User: The target is a DUF7344 domain-containing protein.

Target sequence: MTQPTQDGTRPYLGKEHLTESEYHGVLAAERRRITLRILAELTETVELNDLATIVSKREDKGVDPEHIALTLHHTHLPKMSDIGVINYDPDTTRVELHP

Starting minibinder: NNFLSKEELKLLKDLFKIYWEKSKEQTKKLMKRQGIPISLLEKVKKRVYEKAIEVLKNDPEILEKAKSKEGYEVFEDIADEVLIDVILEFKNQ

Modelled complex:
Amino acid sequence: MTQPTQDGTRPYLGKEHLTESEYHGVLAAERRRITLRILAELTETVELNDLATIVSKREDKGVDPEHIALTLHHTHLPKMSDIGVINYDPDTTRVELHP
Amino acid sequence: NNFLSKEELKLLKDLFKIYWEKSKEQTKKLMKRQGIPISLLEKVKKRVYEKAIEVLKNDPEILEKAKSKEGYEVFEDIADEVLIDVILEFKNQ
């Protein structure tokens, strides 16, 4: 028996027409879920390298922040931005939750 | 310490084909930003494939997840991490 996690209340993410598959696929990755949780805690824009350092500590798996920063920059933040859960500026490397 | 069956290897080859078709344009952009000549794209592709296979071969738990109905997403996350490792290898050579 799986435990309901968000059954009665869902965060509003700004895209009401997302397929369940698109939403589920993006948030299935542990690093993306951890990143989203960290961004919710910070409440302000954060620079990519600062974010990567926090993710590295939260994951606690010994992965260098530089490696995490590259995966966030190249892969995770663009995916999260495309579905509207965050705003990411790849030129300034500033990240924030989408209002 | 581990080996892949014929069926597992075929599955991973098929997953990699899907991955590469989706990712190669973004990989070209990453290579340009890191100063890696685009002429090396096929070498990067081959190296990513080899390392992704090695990672999955050495982690039976993740390999089993890659064989599930949602296996492409598992494979994609591994391949994306491997790609970054490979880019760093090429940048430093």
């Amino acid at each position: 028996m799986t435990q309901p996690t968000q059954d009665g209340t869902r965060p509003y993410l700004g895209k009401e027409h997302l397929t369940e598959s698109e939403y589920h696929g993006v948030l299935a990755a542990e690093r993306r879920r951890i990143t989203l949780r960290i961004l919710a805690e910070l409440t302000e824009t954060v620079e990519l390298n600062d974010l990567a350092t926090i993710v590295s500590k939260r994951e606690d798996k010994g992965v260098d922040p530089e490696h995490i920063a590259l995966t966030l920059h190249h892969t995770h933040l663009p995916k999260m931005s495309d579905i509207g859960v965050i705003n990411y500026d790849p030129d300034t490397t500033r990240v924030e939750l989408h209002p | 310490n581990n080996f892949l069956s014929k069926e597992e290897l075929k599955l991973l080859k098929d997953l990699f084909k899907i991955y590469w078709e989706k990712s190669k344009e973004q990989t070209k952009k990453l290579m340009k930003r890191q100063g890696i000549p685009i002429s090396l794209l096929e070498k990067v592709k081959k190296r990513v494939y080899e390392k992704a296979i090695e990672v999955l071969k050495n982690d039976p738990e993740i390999l089993e997840k890659a064989k599930s109905k949602e296996g492409y997403e598992v494979f994609e996350d591994i391949a994306d991490e491997v790609l970054i490792d490979v880019i760093l290898e090429f940048k430093n050579q």

All structures and rankings here are computed, and none has been checked by experiment.

The first round changes the binder's E to K at position 76. What happens?

Model: E76, in the binder's fourth helix, has no contacts to assign, because the starting design has no reliable placement on the target. The replacement ranks lower. Its placement is just as uncertain, so contacts cannot explain the drop. The starting design remains the reference, the best so far.

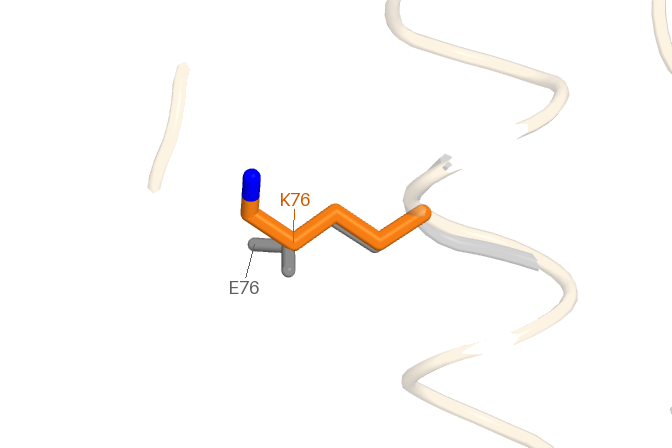
E to K at position 76, with the old binder laid onto the new pose and no target residue near enough to draw; close-ups show old side chains gray, new ones orange and target residues blue. In every panel, a dashed line is a polar contact in that particular model; some don't hold up in repeat predictions, and the text doesn't count them.

User: What about Q to Y at position 26?

Model: Q26, in the first helix, likewise has no known partner. The variant comes out behind in the prediction. It still finds no dependable position, leaving the cause unclear.

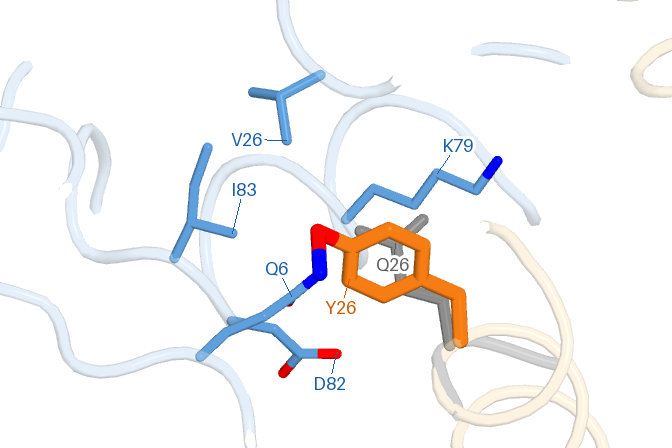
Q to Y at position 26, with the old binder laid onto the new pose, near target Q6, V26, K79, D82 and I83.

User: Suppose we combine E to R at position 70, E to M at position 81 and L to V at position 88.

Model: All three lie in the fourth helix, with no established contacts. Together they rank lower. The docking stays unresolved, and no single replacement can be blamed.

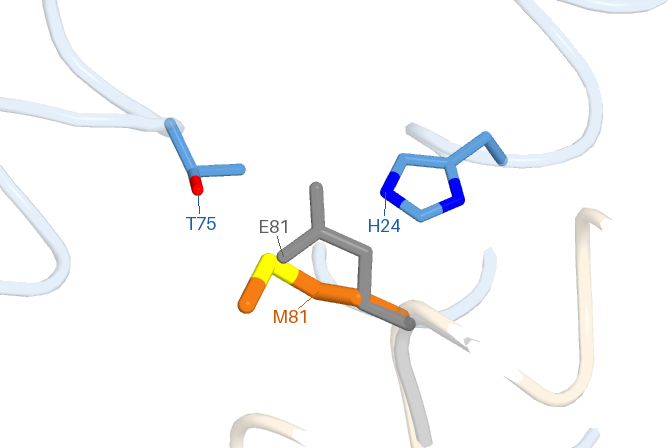
E to M at position 81, with the old binder laid onto the new pose, near target H24 and T75.

User: And D to G at position 80?

Model: D80 is another fourth-helix residue whose partners are unknown. This design comes out far ahead in the prediction and becomes the reference. The binder now settles onto the target, with G80 just grazing target T75. Glycine has no side chain, so it probably allows a close approach that aspartate's bulk or charge obstructs.

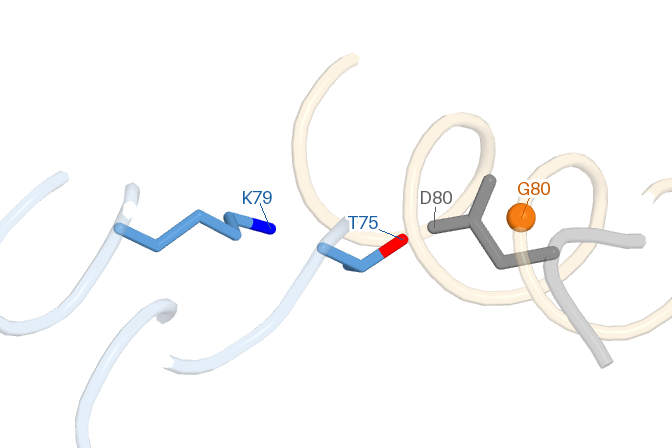
D to G at position 80, with target T75 and K79.

User: With G80 kept, how does V to N at position 74 do?

Model: The binder's V74, also in the fourth helix, has no lasting contact with the target. The replacement ranks higher and is carried forward. N74 has no regular partner either, but binder Q26 now packs against target H74. The benefit may be indirect, through a small adjustment in how the helices sit.

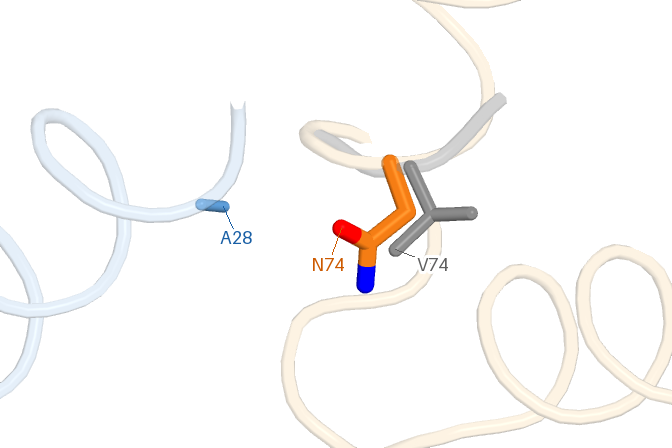
V to N at position 74, with target A28.

User: Next come L to Y at position 30, E to Y at position 76 and G to N at position 80.

Model: In the reference, L30 brushes target L70, E76 rests against target K79 and forms a salt bridge with it, and G80 lightly touches target H74 and T75. The combination falls far behind in the prediction, and the binder loses its defined placement. Removing the acid beside K79, restoring a side chain at 80 or crowding position 30 could each contribute, but this round cannot separate them.

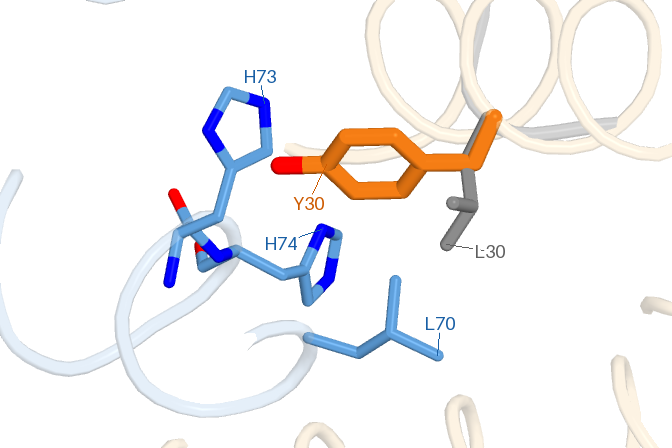
L to Y at position 30, with the variant laid onto the earlier design's pose, near target L70, H73 and H74.

User: What does E to S at position 7 do?

Model: E7 sits early in the first helix, without a consistent target partner. The ranking is essentially unchanged, so the reference stays. S7 has no partner either, which suggests that this position matters little to the interface.

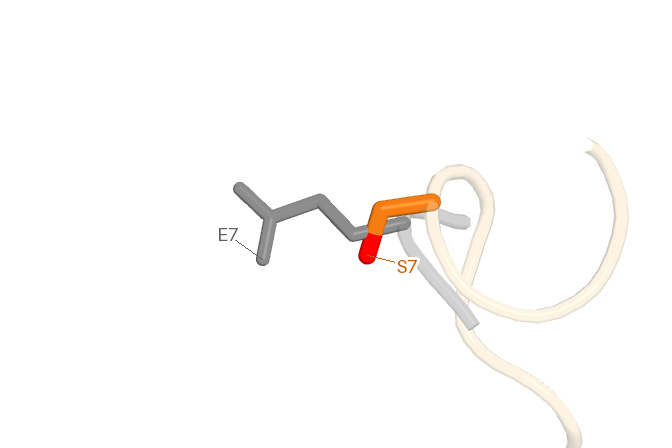
E to S at position 7, with no target residue near enough to draw.

User: How about Y to R at position 19?

Model: Y19, in the first helix, makes a hydrogen bond to target H74. With arginine the design ranks far lower and can no longer be placed reliably. Tyrosine's rigid ring may fit beside the histidine in a way that a flexible, positive side chain cannot. Y19 is retained.

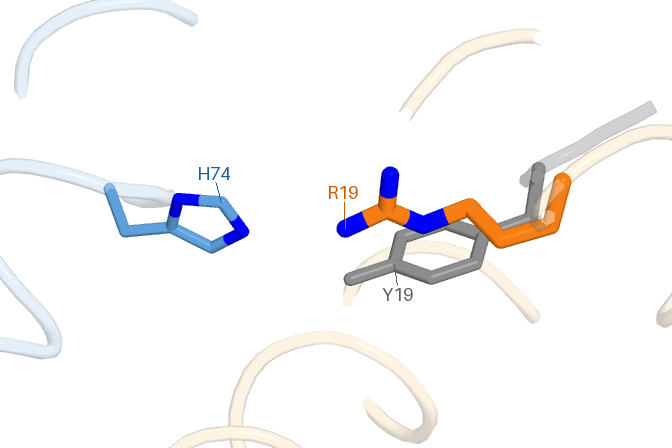
Y to R at position 19, with target H74.

User: What if we change Q to P at position 26?

Model: Q26 now hydrogen-bonds to the backbone of target H73 and lies against target H74. The variant comes out about level with the reference and is not adopted. P26 only skims H74, and binder Y19 loses its hydrogen bond to that histidine. Those losses, together with proline's tendency to disrupt helices, would suggest a drop, so the contacts do not explain the tie.

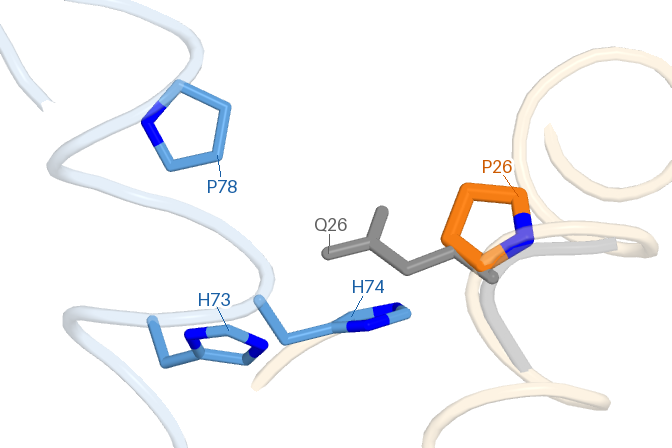
Q to P at position 26, with target H73, H74 and P78.

User: And Q to L at position 26?

Model: This removes the same glutamine contacts with target H73 and H74. Leucine comes out far behind in the prediction. It makes only a glancing contact with H74, and the Y19 hydrogen bond disappears again. Proline has those same losses without the penalty, so they cannot be the whole reason. Perhaps leucine's branched bulk fits poorly here, while compact proline stays out of the way.

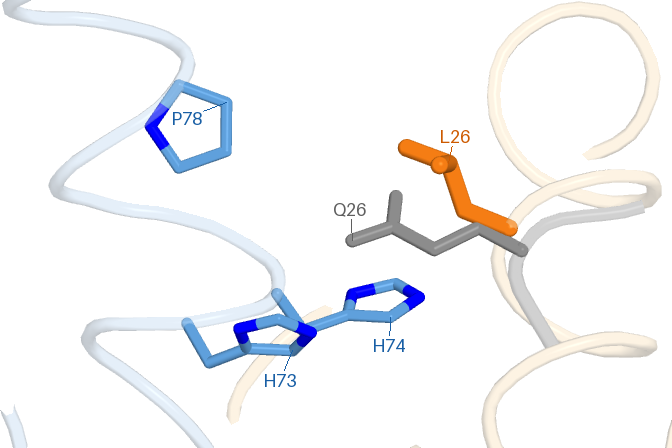
Q to L at position 26, with target H73, H74 and P78.

User: What happens with E to N at position 81?

Model: E81, in the fourth helix, forms a salt bridge with target R31. The replacement ranks lower and is dropped. N81 loses the bridge and sits in faint contact with target H67 and T71. Giving up negative charge near an arginine is a plausible cause.

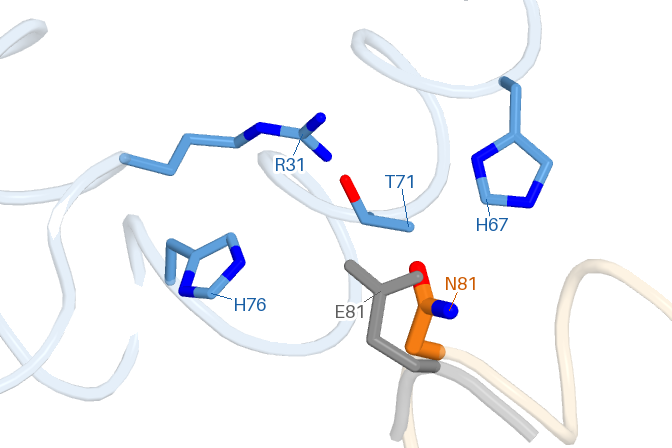
E to N at position 81, with target R31, H67, T71 and H76.

User: Now take S to H at position 23, I to E at position 53 and E to D at position 81.

Model: S23, in the first helix, just reaches target H74. I53, in the second, has no stable target contact, and E81 pairs with target R31. The set comes out ahead in the prediction, and all three replacements enter the reference.

H23 both packs against H74 and hydrogen-bonds to it, while E53 stays out of contact. D81, like asparagine, loses the R31 bridge and brushes target H67 and T71, though it keeps the negative charge. Elsewhere, binder L88 gains packing against target E66, and binder R33 loses a hydrogen bond to target H73. The histidine pairing is a plausible source of the gain, but no variant isolates it.

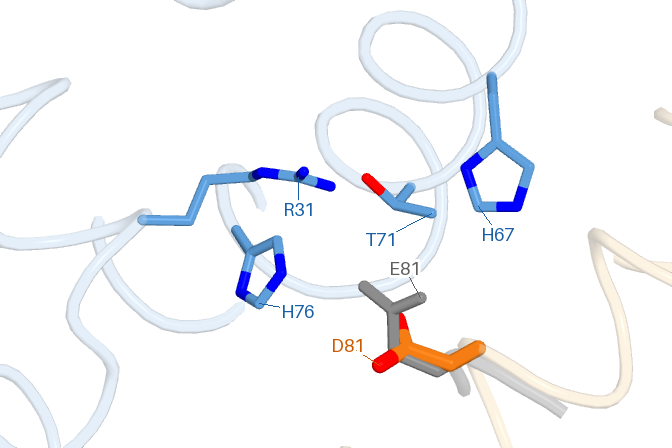
E to D at position 81, with target R31, H67, T71 and H76.

User: How does I to V at position 84 compare?

Model: I84, in the fourth helix, nestles against target H67, L70 and T71. Valine ranks about the same, so I84 stays. The smaller side chain reaches the same partners, which probably explains the tolerance. Binder H23 loses its hydrogen bond to target H74 at no evident cost.

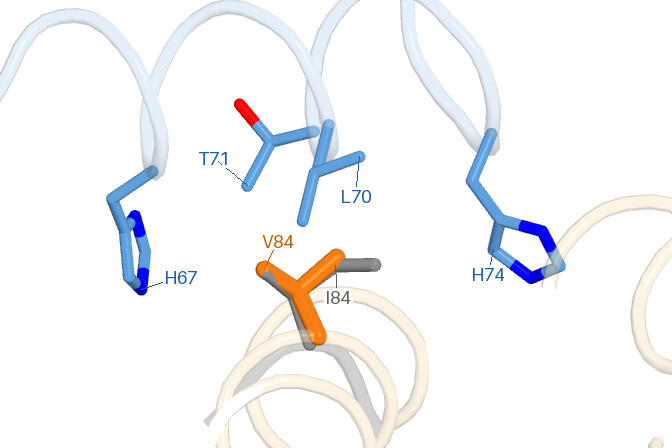
I to V at position 84, with target H67, L70, T71 and H74.

User: Consider H to R at position 23, L to P at position 88 and K to L at position 91.

Model: H23 packs and hydrogen-bonds with target H74. Near the end of the fourth helix, L88 covers target E66, H67 and L70, and K91 forms a salt bridge with E66. This variant ranks far lower.

The binder shifts, and neither P88 nor L91 holds on to the target. R23 and binder Q26 hydrogen-bond to the backbone of H74, and binder R33 regains its bond to target H73. These bonds apparently cannot offset the lost packing and charge pairing. Proline may also distort the helix, though the individual effects remain unknown.

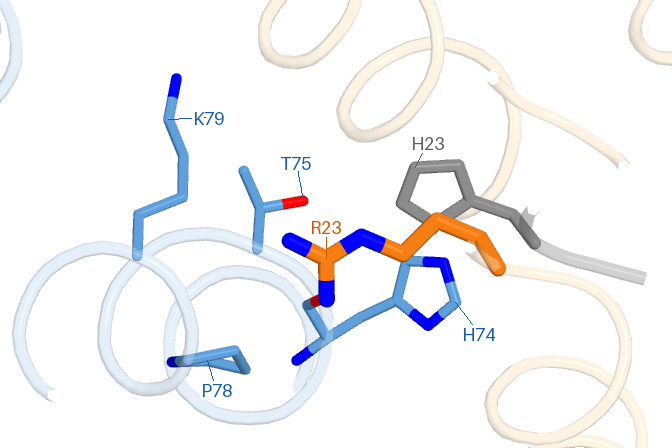
H to R at position 23, with target H74, T75, P78 and K79.

User: What about I to S at position 84?

Model: The reference still has I84 against target H67, L70 and T71. Serine comes out roughly even in the prediction and is not kept. It packs against L70 and hydrogen-bonds to the backbone of T71. Binder L30 and I87 also close in on L70, while Y19 and H23 lose their hydrogen bonds to target H74. The neighbors seem to compensate for the smaller side chain.

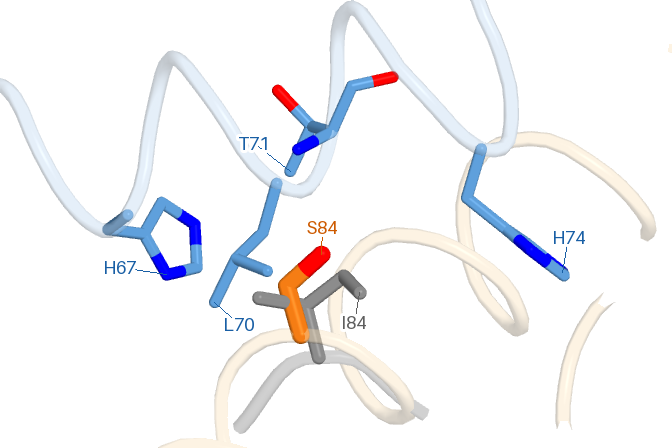
I to S at position 84, with target H67, L70, T71 and H74.

User: How does Q to Y at position 26 fare in this reference?

Model: Here Q26 hydrogen-bonds to target H74 and the backbone of H73, and also packs against H74. Tyrosine lands far behind in the prediction. It has little contact with H74, and binder L88 loses its packing against target E66. As with leucine, a bulky side chain without glutamine's amide seems a poor fit.

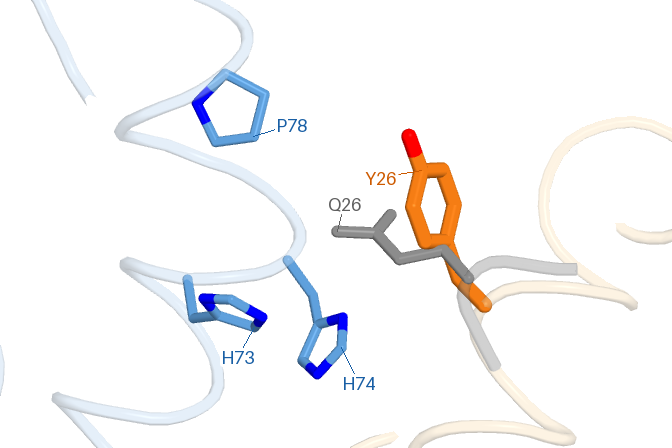
Q to Y at position 26, with target H73, H74 and P78.

User: And K to R at position 69?

Model: K69, in the fourth helix, has no persistent target contact. The design ranks neither clearly higher nor lower, and the reference holds. R69 keeps the charge and likewise has no partner. Binder L88 again loses its contact with target E66, suggesting that this contact alone counts for little.

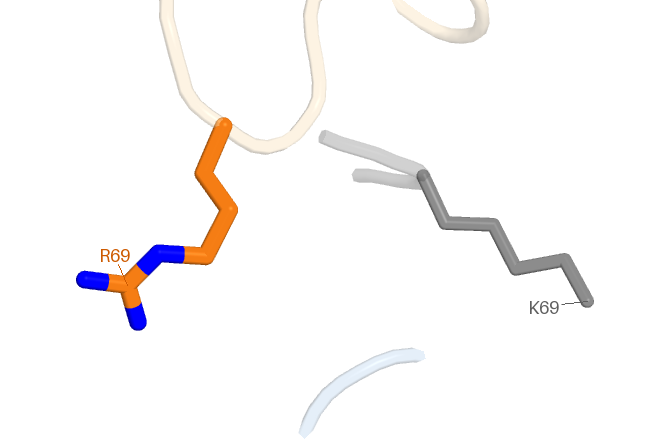
K to R at position 69, with no target residue near enough to draw.

User: Which design is best overall?

Model: The round 12 design, carrying H23, E53, N74, G80 and D81, ranks far higher than the start and has a confidently predicted interface.

Its sequence is: NNFLSKEELKLLKDLFKIYWEKHKEQTKKLMKRQGIPISLLEKVKKRVYEKAEEVLKNDPEILEKAKSKEGYENFEDIAGDVLIDVILEFKNQ

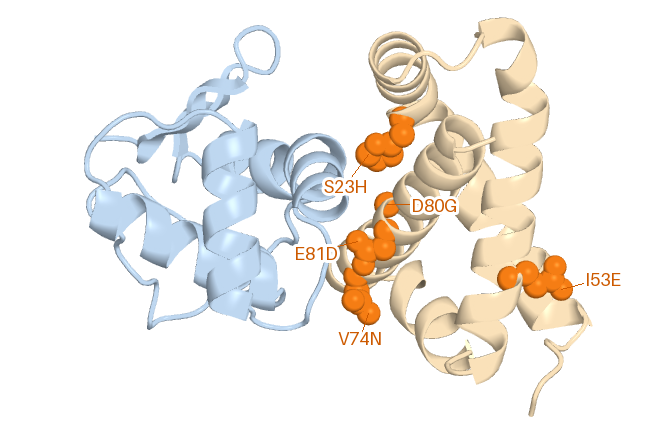
The whole final complex, with the target pale blue, the binder pale orange and side chains that differ from the start as orange spheres.

User: What does this target want from a binder?

Model: The predictions favor glycine at binder position 80, leaving room beside target H74 and T75. They also favor Y19, H23 and Q26 around H74, side chains that hydrogen-bond to it, with L83 packing alongside. No single one of those bonds appears indispensable.

Binder I84 and L88 provide hydrophobic packing against target H67 and L70, although 84 also accepts valine or serine. Charges complement the target: binder E76 and D77 pair with K79, D77 also with R32, and K91 with E66. Binder D85 hydrogen-bonds to H67, and the backbone of E73 to K79. These polar contacts are not tested individually in a settled complex. An acid also seems preferable at 81.

The predictions argue against aspartate at 80, arginine at 19, leucine or tyrosine at 26 and asparagine at 81. Replacing H23, L88 and K91 together with arginine, proline and leucine is also best avoided.